Client: The target is a heavy-metal-associated domain-containing protein from a Gemmatimonadaceae bacterium: MPRFVTVARIAGMRSVHCTRAVYTALASLEGVATVDVVIGQATIEHDGRATEPAIRGGVELAGYELLETSEERQRTLPLL

The starting antibody Fv, numbered sequentially along each chain, is: VH: EVQLQQSGTVLARPGTSVKMSCKASGYTFTRRALHWVKQRPGQGLEWIGSIFPGVGLTNYKQKFKGKAKLTAVTSASTAYMEVNSLTNEDSAVYYCTRQSFPTLLDYWGQGTLVTVSA VL: DIQMTQTTSSLSASLGDRVTIGCRASQDIDDELNWYQQKPDGAVRLLIYYADELQSGVPSRFSGSGSGTHFSLTISNLEQEDIGTYFCHQHLELPWTFGSGTKLEIK

Predicted complex (target, then binder):
């Protein structure tokens, strides 16, 4: 199955407390494998079901604002 | 300008359900979370939960899971809350309010009074 | 859950007075604290966000201060229209919680 990586820019994250709230909200979305959150940004690995509207919903429900996303298809080389 | 117009007063019997509405205007309904807040007579404000109408995602305070149901009809820019199995404890004013950045709950509906009596 | 405490449930003051309403959080919430006014008819409006930022359209006699666990709302030069109940609200984490409110009356 194809894997995707979406980078989300997020407004309103003012401290490390915010990163845990954003992490929890995004990790609970369907199709999400991993989430890495820093102040202002989340990186989401998913199976394609974490669409921009779904990510926006999670971010909004956590009390923050989604500014933009960029999505790339992740390629994994089985052997180098 | 942003407006949230809520449905009118409800007189209900115990054990029944009530469905109230919150019609939004003045902003893009599907791109902002909308929250519901309960206030019992003479008491403070209690957060019930929220909905993101764009995809129908919801969050609830634990005590309201299964008690309140948040929905939205995006073509009508209208959010709904249904409260089931009504008891006297559900007699309250219910507010809808819009989330925005950086202010959070910057616009509030006028409230819907629900009175539950035998 | 983060508990928000407003120990003063009601307050009576005279026109022109300076009034301060307190709010305490059960844990550090940084500046993730808003203040709302509820008028006697039930209408609610936002006054202060991020502890000390004045919402557009709110008179400058309203001000907020604090961070961490101790917060206050100050109304200078009290006016008749300031009658109502004032609530603090933490938005650091869900479930969002409010103080029990402080009712302000003018004597």
């Amino acid at each position: 199955m194809p894997r995707f990586v979406t980078v989300a820019r997020i407004a309103g994250m003012r401290s490390v407390h915010c990163t845990r709230a954003v992490y929890t909200a995004l990790a609970s979305l369907e199709g999400v494998a991993t989430v890495d959150v820093v102040i202002g940004q989340a990186t989401i690995e998913h199976d394609g079901r974490a669409t921009e509207p779904a990510i926006r919903g999670g971010v909004e429900l956590a009390g923050y604002e989604l500014l933009e996303t960029s999505e790339e298809r992740q390629r994994t080389l089985p052997l180098l | 300008e942003v407006q949230l117009q809520q449905s009118g007063t409800v007189l209900a019997r115990p054990g029944t359900s009530v469905k109230m509405s919150c019609k939004a205007s003045g902003y893009t309904f599907t791109r902002r979370a909308l929250h519901w807040v309960k206030q019992r007579p003479g008491q403070g404000l209690e957060w019930i939960g929220s909905i993101f109408p764009g995809v129908g995602l919801t969050n609830y305070k634990q005590k309201f899971k299964g008690k309140a149901k948040l929905t939205a009809v995006t073509s009508a820019s209208t959010a709904y809350m249904e409260v089931n199995s009504l008891t006297n404890e559900d007699s309250a004013v219910y507010y809808c309010t819009r989330q925005s950045f950086p202010t959070l709950l910057d616009y509030w509906g006028q409230g819907t009074l629900v009175t539950v009596s035998a | 859950d983060i508990q928000m405490t407003q120990t003063t449930s009601s307050l009576s003051a005279s026109l022109g007075d300076r009034v301060t309403i307190g709010c305490r959080a059960s844990q550090d919430i940084d500046d993730e604290l808003n203040w709302y006014q509820q008028k006697p008819d039930g209408a609610v409006r936002l006054l202060i966000y991020y502890a000390d930022e004045l919402q557009s359209g709110v008179p400058s006699r309203f001000s907020g201060s604090g961070s961490g666990t101790h917060f206050s709302l100050t109304i200078s030069n009290l006016e008749q229209e300031d009658i109502g109940t004032y609530f603090c609200h933490q938005h650091l984490e869900l479930p969002w919680t409010f103080g029990s409110g402080t009712k302000l009356e003018i004597k």

Consultant: All structures and binding effects here are computed predictions, not experimental measurements.

Client: The first design changes VH isoleucine 51 to asparagine and VH glutamine 99 to leucine. Ile51 grazes target Leu61, while Gln99, in CDR-H3, hydrogen-bonds to target Glu60 and touches Gly63. What happens?

Consultant: Predicted affinity falls sharply, and the complex cannot be modelled reliably. Leucine's side chain cannot make those hydrogen bonds, but either replacement could be responsible. The starting sequence remains the template, the best design so far.

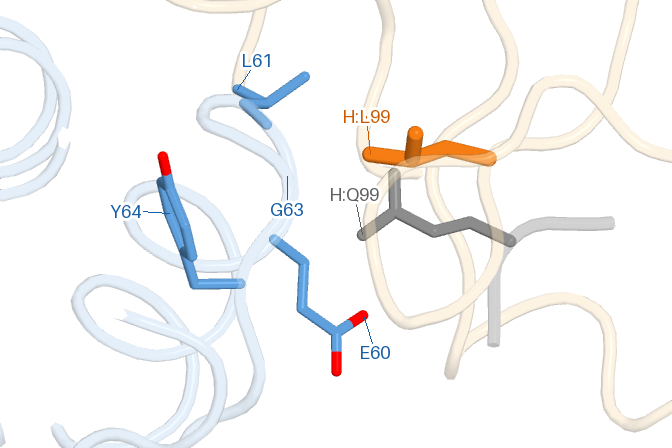
VH glutamine 99 to leucine near target Glu60 and Gly63, with the old side chain gray, the new orange and target residues blue. Only one of the repeated predictions is pictured each time, with dashes for its possible hydrogen bonds; the text goes by what most predictions agree on, which may be fewer bonds.

Client: What about VH valine 55 to tyrosine? This CDR-H2 valine rests against Pro53 in a target helix.

Consultant: That gives a large predicted loss, with no dependable binding geometry. The larger ring may be hard to accommodate in this template.

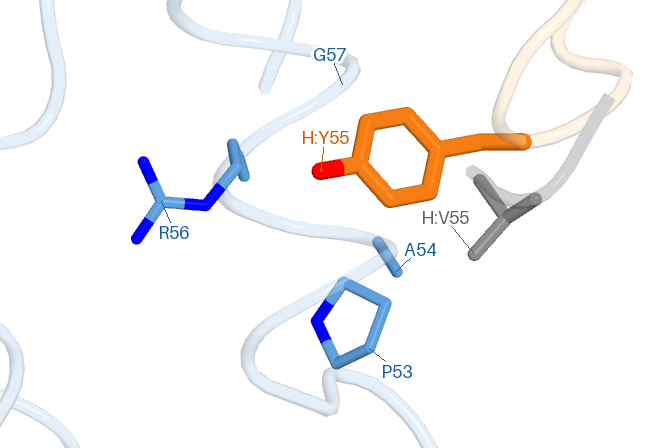
VH valine 55 to tyrosine beside target Pro53 and Ala54.

Client: And VH phenylalanine 101 to tryptophan? The CDR-H3 ring lies against target Ala11, Gly12 and Glu65.

Consultant: Predicted affinity drops steeply. The antibody's placement is uncertain, so no contacts can explain why.

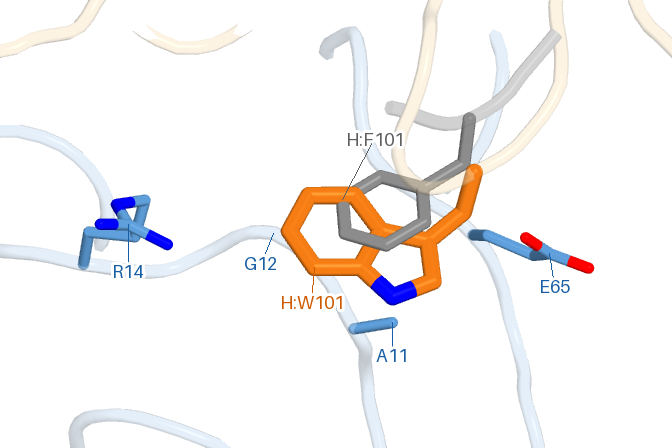
VH phenylalanine 101 to tryptophan near target Ala11, Gly12 and Glu65.

Client: How does VH serine 50 to glycine fare? The CDR-H2 serine only brushes target Leu61.

Consultant: It brings a predicted gain and enters the template. Glycine also just brushes Leu61. VH Phe52 loses contact with that leucine, while VL Leu92 gains a backbone hydrogen bond to target Tyr64. Removing the side chain may let the antibody settle differently.

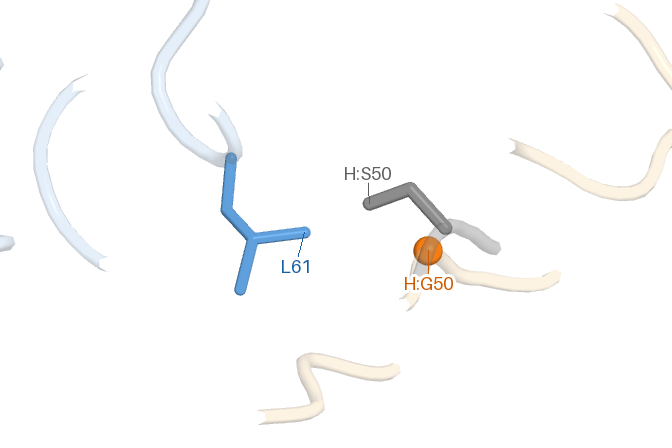
VH serine 50 to glycine beside target Leu61.

Client: What of VL glutamate 32 to proline, in CDR-L1? The glutamate marginally contacts target Gly12, Arg14 and Cys18.

Consultant: Predicted affinity rises greatly, and proline is kept. It makes no lasting target contact, but VL Asp30 and Asp31 now nestle against target Ser15 and Arg14, respectively. Proline restricts the backbone, so it may hold these neighbors in a useful position.

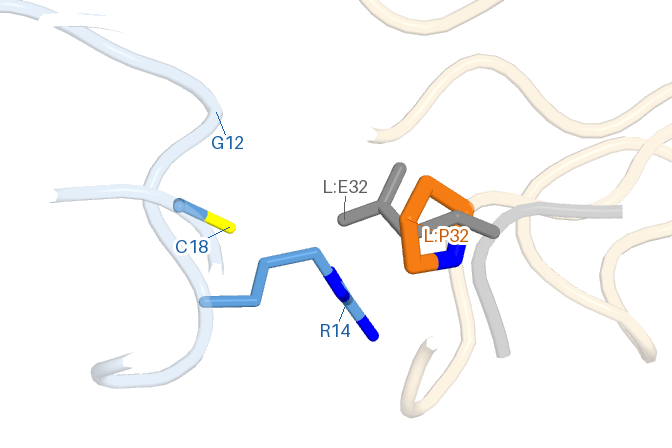
VL glutamate 32 to proline near target Gly12, Arg14 and Cys18.

Client: Suppose we combine VH glycine 50 to serine with VL leucine 94 to phenylalanine. Gly50 skims target Leu61, and Leu94, in CDR-L3, touches target Ala62.

Consultant: The pair produces a large predicted loss. Serine still skims Leu61, and phenylalanine reaches target Leu61, Ala62 and Gly63, but VL contacts with target Arg14, Ser15 and Cys18 are lost. The ring may displace VL, although restoring serine also undoes an earlier gain.

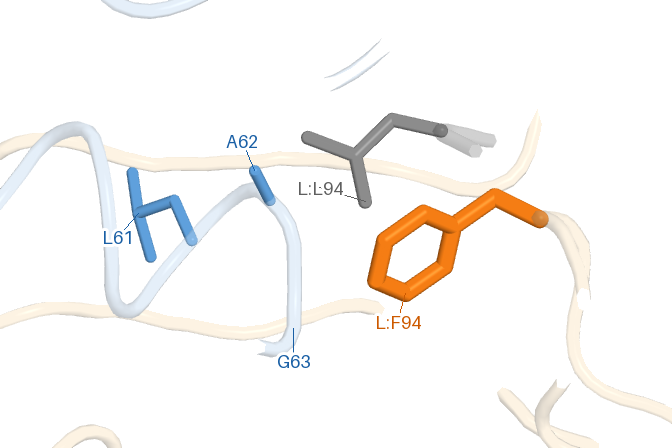
VL leucine 94 to phenylalanine against target Leu61, Ala62 and Gly63.

Client: What about VH glycine 50 to proline, at that same faint contact with target Leu61?

Consultant: Predicted affinity falls a long way, leaving no trustworthy model of the complex. Proline adds bulk and constrains the backbone, where glycine's small size or flexibility seems useful.

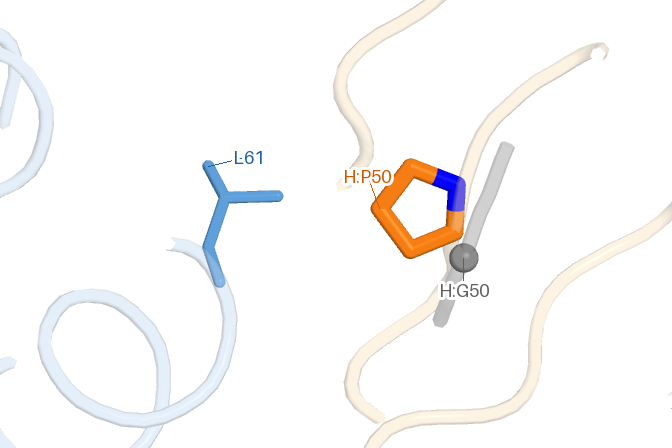
VH glycine 50 to proline near target Leu61.

Client: And VH phenylalanine 101 to aspartate, replacing the ring on target Ala11, Gly12 and Glu65?

Consultant: That is a predicted loss. Aspartate retains only Glu65, putting two negative charges together. A new hydrogen bond from VL Tyr50 to the target Gly12 backbone apparently cannot offset the repulsion and missing ring.

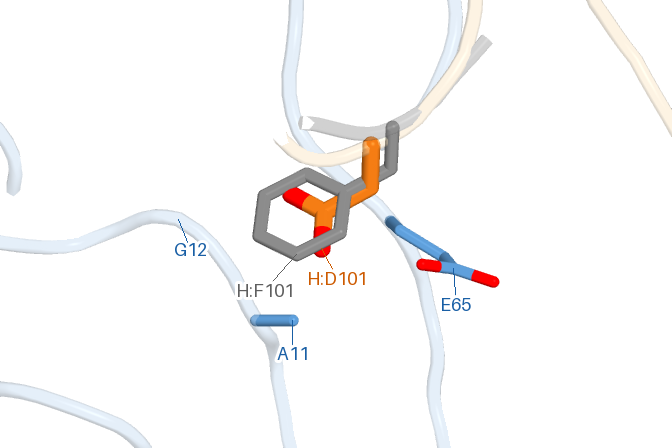
VH phenylalanine 101 to aspartate near target Ala11, Gly12 and Glu65.

Client: How about VH histidine 35 to leucine with VH phenylalanine 101 to tryptophan? His35, in CDR-H1, touches target Leu61, and Phe101 covers target Ala11, Gly12 and Glu65.

Consultant: Predicted affinity rises, and both join the template. Tryptophan keeps those contacts and adds target Tyr64. Leu35 has no steady target contact, but VH Ala33 and Asn59 now meet Leu61, although Ala33 loses its backbone hydrogen bond to target Glu60. Tryptophan alone fared badly in the starting sequence, so its effect seems to depend on Leu35 or the earlier replacements.

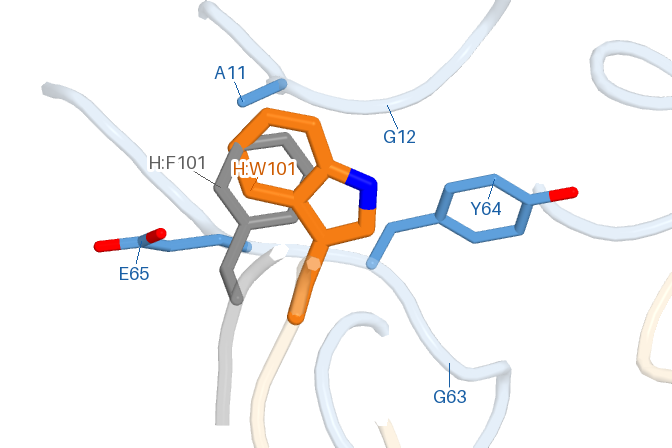
VH phenylalanine 101 to tryptophan against target Ala11, Gly12, Tyr64 and Glu65.

Client: What does VL tyrosine 50 to phenylalanine do? This CDR-L2 tyrosine leans on target Arg14.

Consultant: It causes a large predicted loss. The ring still meets Arg14, while VH Gln99 loses a hydrogen bond to the target Leu61 backbone. The hydroxyl appears important, but the contacts do not show why.

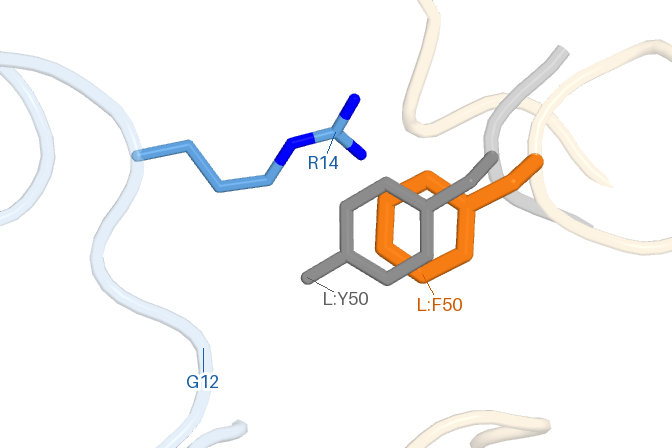
VL tyrosine 50 to phenylalanine near target Gly12 and Arg14.

Client: And VH leucine 57 to tyrosine? The CDR-H2 leucine sits against target Leu29, Gly57 and Leu61.

Consultant: Predicted affinity falls heavily, and no reliable arrangement emerges. This hydrophobic patch may suit leucine better than a longer ring with a polar tip.

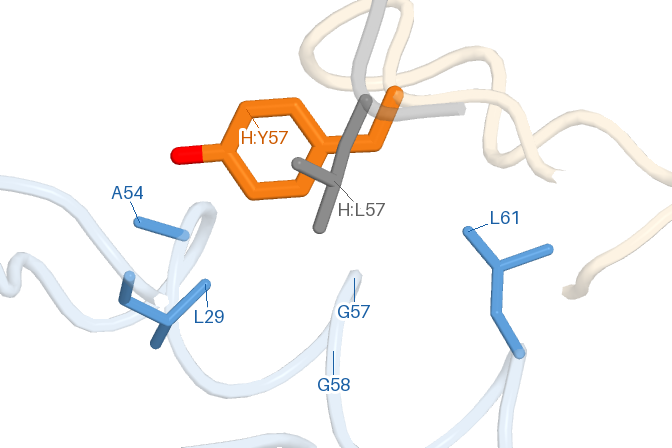
VH leucine 57 to tyrosine near target Leu29, Gly57 and Leu61.

Client: What about VL aspartate 31 to glutamine? The aspartate forms a salt bridge with target Arg14.

Consultant: The result is a predicted loss. Neutral glutamine hardly reaches the arginine, which suggests that the charge pairing matters.

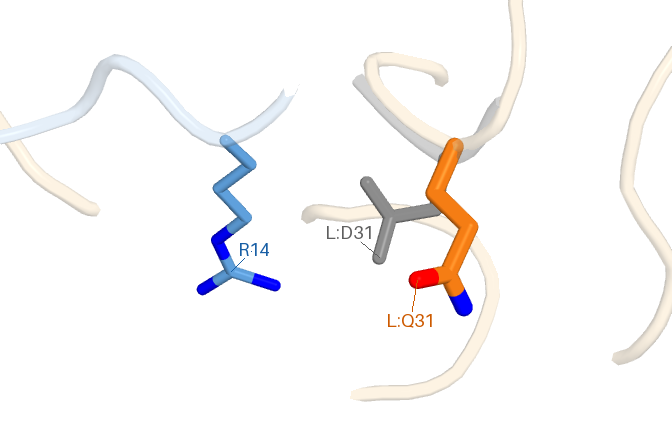
VL aspartate 31 to glutamine beside target Arg14.

Client: Take VH valine 55 to tyrosine with VH glutamine 99 to serine. Val55 touches target Pro53 and Ala54, and Gln99 hydrogen-bonds to the backbone of target Glu60 and Leu61.

Consultant: Together they yield a predicted gain and become part of the template. Tyrosine keeps valine's contacts, serine gives up the hydrogen bonds and only grazes target Glu60 and Gly63, and VL Leu92 picks up target Cys18. Tyrosine alone was a large predicted loss earlier. The smaller serine or the intervening replacements may allow a fit that accommodates it, but neither new residue can be credited separately.

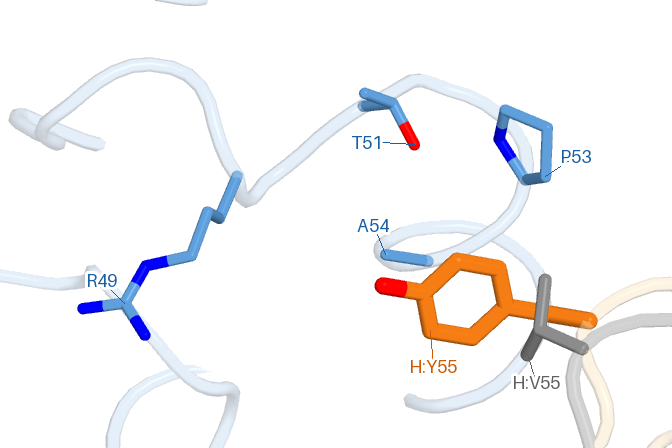
VH valine 55 to tyrosine against target Pro53 and Ala54.

Client: What of VH serine 99 to phenylalanine with VL tyrosine 50 to leucine? Ser99 lightly touches target Glu60 and Gly63, while Tyr50 rests on target Arg14.

Consultant: Predicted affinity falls. Phenylalanine presses against target Glu60, Gly63 and Tyr64, but leucine scarcely meets Arg14. VH Arg31 gains a salt bridge with target Glu52, while VH Leu104 and VL Trp96 lose target Gly63 and Ala62, respectively. Either crowding or the missing tyrosine could be the cause.

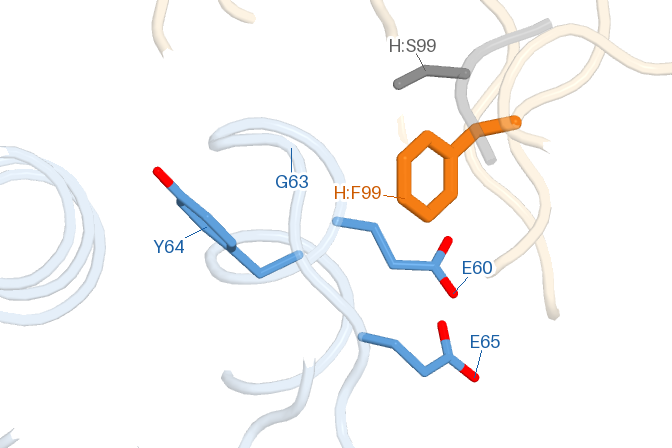
VH serine 99 to phenylalanine near target Glu60, Gly63 and Tyr64.

Client: And VH tryptophan 101 to aspartate? Tryptophan spans target Ala11, Gly12, Tyr64 and Glu65.

Consultant: That is a large predicted loss, despite a new salt bridge between VL Glu93 and target Arg20. The ring's contacts vanish, and aspartate probably repels nearby Glu65.

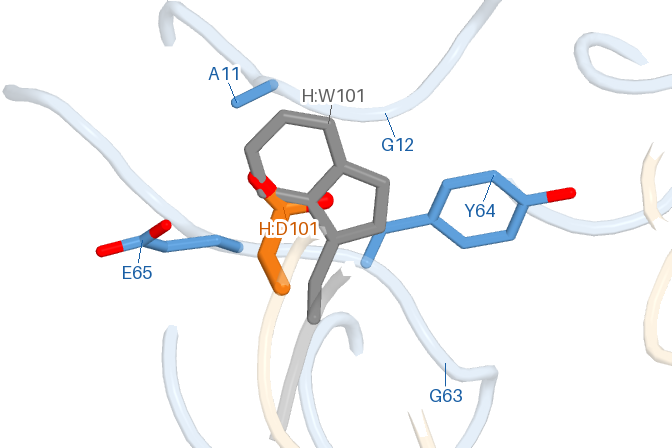
VH tryptophan 101 to aspartate near target Tyr64 and Glu65.

Client: How about VH isoleucine 51 to methionine with VH tryptophan 101 to tyrosine? Ile51 brushes target Leu61, and Trp101 covers the patch just described.

Consultant: Predicted affinity is essentially unchanged, so the template stays. Both new residues preserve the old contacts, suggesting that another aromatic ring can serve at VH 101.

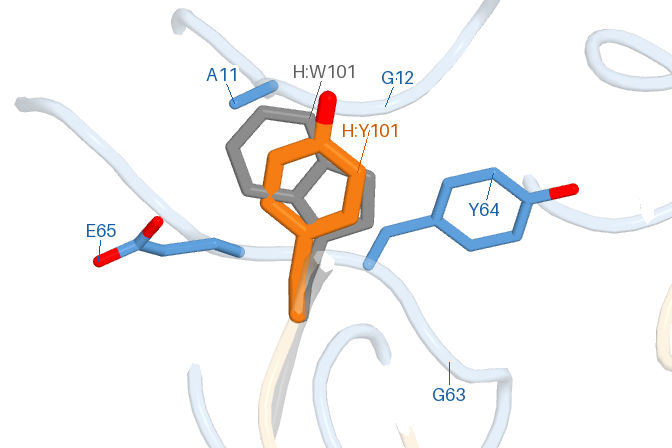
VH tryptophan 101 to tyrosine against target Ala11, Gly12, Tyr64 and Glu65.

Client: What about VH tryptophan 101 to serine, on that same patch?

Consultant: It gives a predicted loss. Serine touches only target Glu65, though backbone hydrogen bonds appear elsewhere, to target Glu60 and Gly12. Since serine is neutral, losing the ring seems costly even without repulsion.

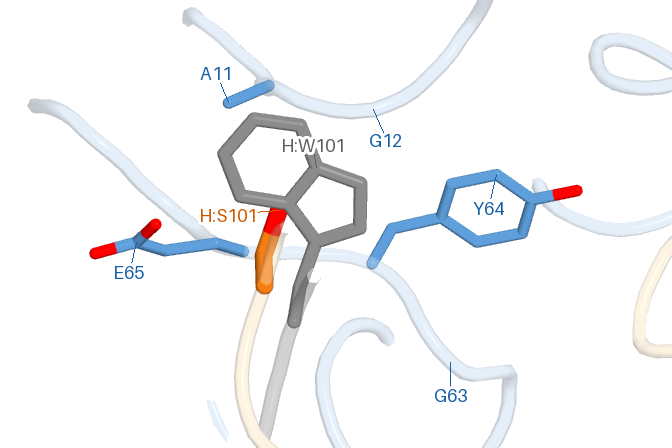
VH tryptophan 101 to serine near target Ala11, Gly12 and Glu65.

Client: Which design is best overall?

Consultant: The template carrying VH Leu35, Gly50, Tyr55, Ser99 and Trp101 with VL Pro32. It shows a large predicted gain over the start, with a confidently modelled interface: VH: EVQLQQSGTVLARPGTSVKMSCKASGYTFTRRALLWVKQRPGQGLEWIGGIFPGYGLTNYKQKFKGKAKLTAVTSASTAYMEVNSLTNEDSAVYYCTRSSWPTLLDYWGQGTLVTVSA VL: DIQMTQTTSSLSASLGDRVTIGCRASQDIDDPLNWYQQKPDGAVRLLIYYADELQSGVPSRFSGSGSGTHFSLTISNLEQEDIGTYFCHQHLELPWTFGSGTKLEIK

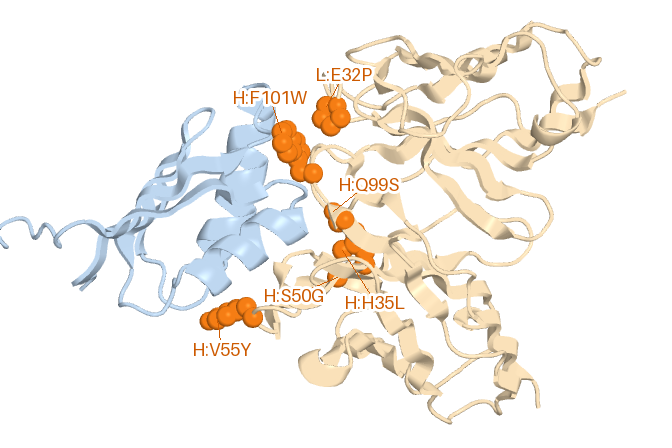
The final complex, with the target pale blue, the binder pale orange and side chains that differ from the start as orange spheres.

Client: What does this target want from a binder?

Consultant: The predictions favor an aromatic residue at VH 101, covering target Ala11, Gly12, Tyr64 and Glu65. VH Phe52, Tyr55 and Leu57 supply hydrophobic surface along the target helix from Pro53 to Leu61, and positive VH Arg32 pairs with target Glu60 and Glu65. Target Arg14 favors a negative charge at VL 31 and tyrosine at VL 50, while VL Leu92 and Trp96 cover target His17 and Cys18, and Ala62 and Gly63, respectively. Glycine at VH 50 and proline at VL 32 seem to help indirectly.

The predictions argue against aspartate or serine at VH 101, proline at VH 50, tyrosine at VH 57, and removing the VL Asp31 charge or VL Tyr50 hydroxyl. Tyr55 and Trp101 in VH are favored only alongside other replacements, so their surroundings should be kept with them.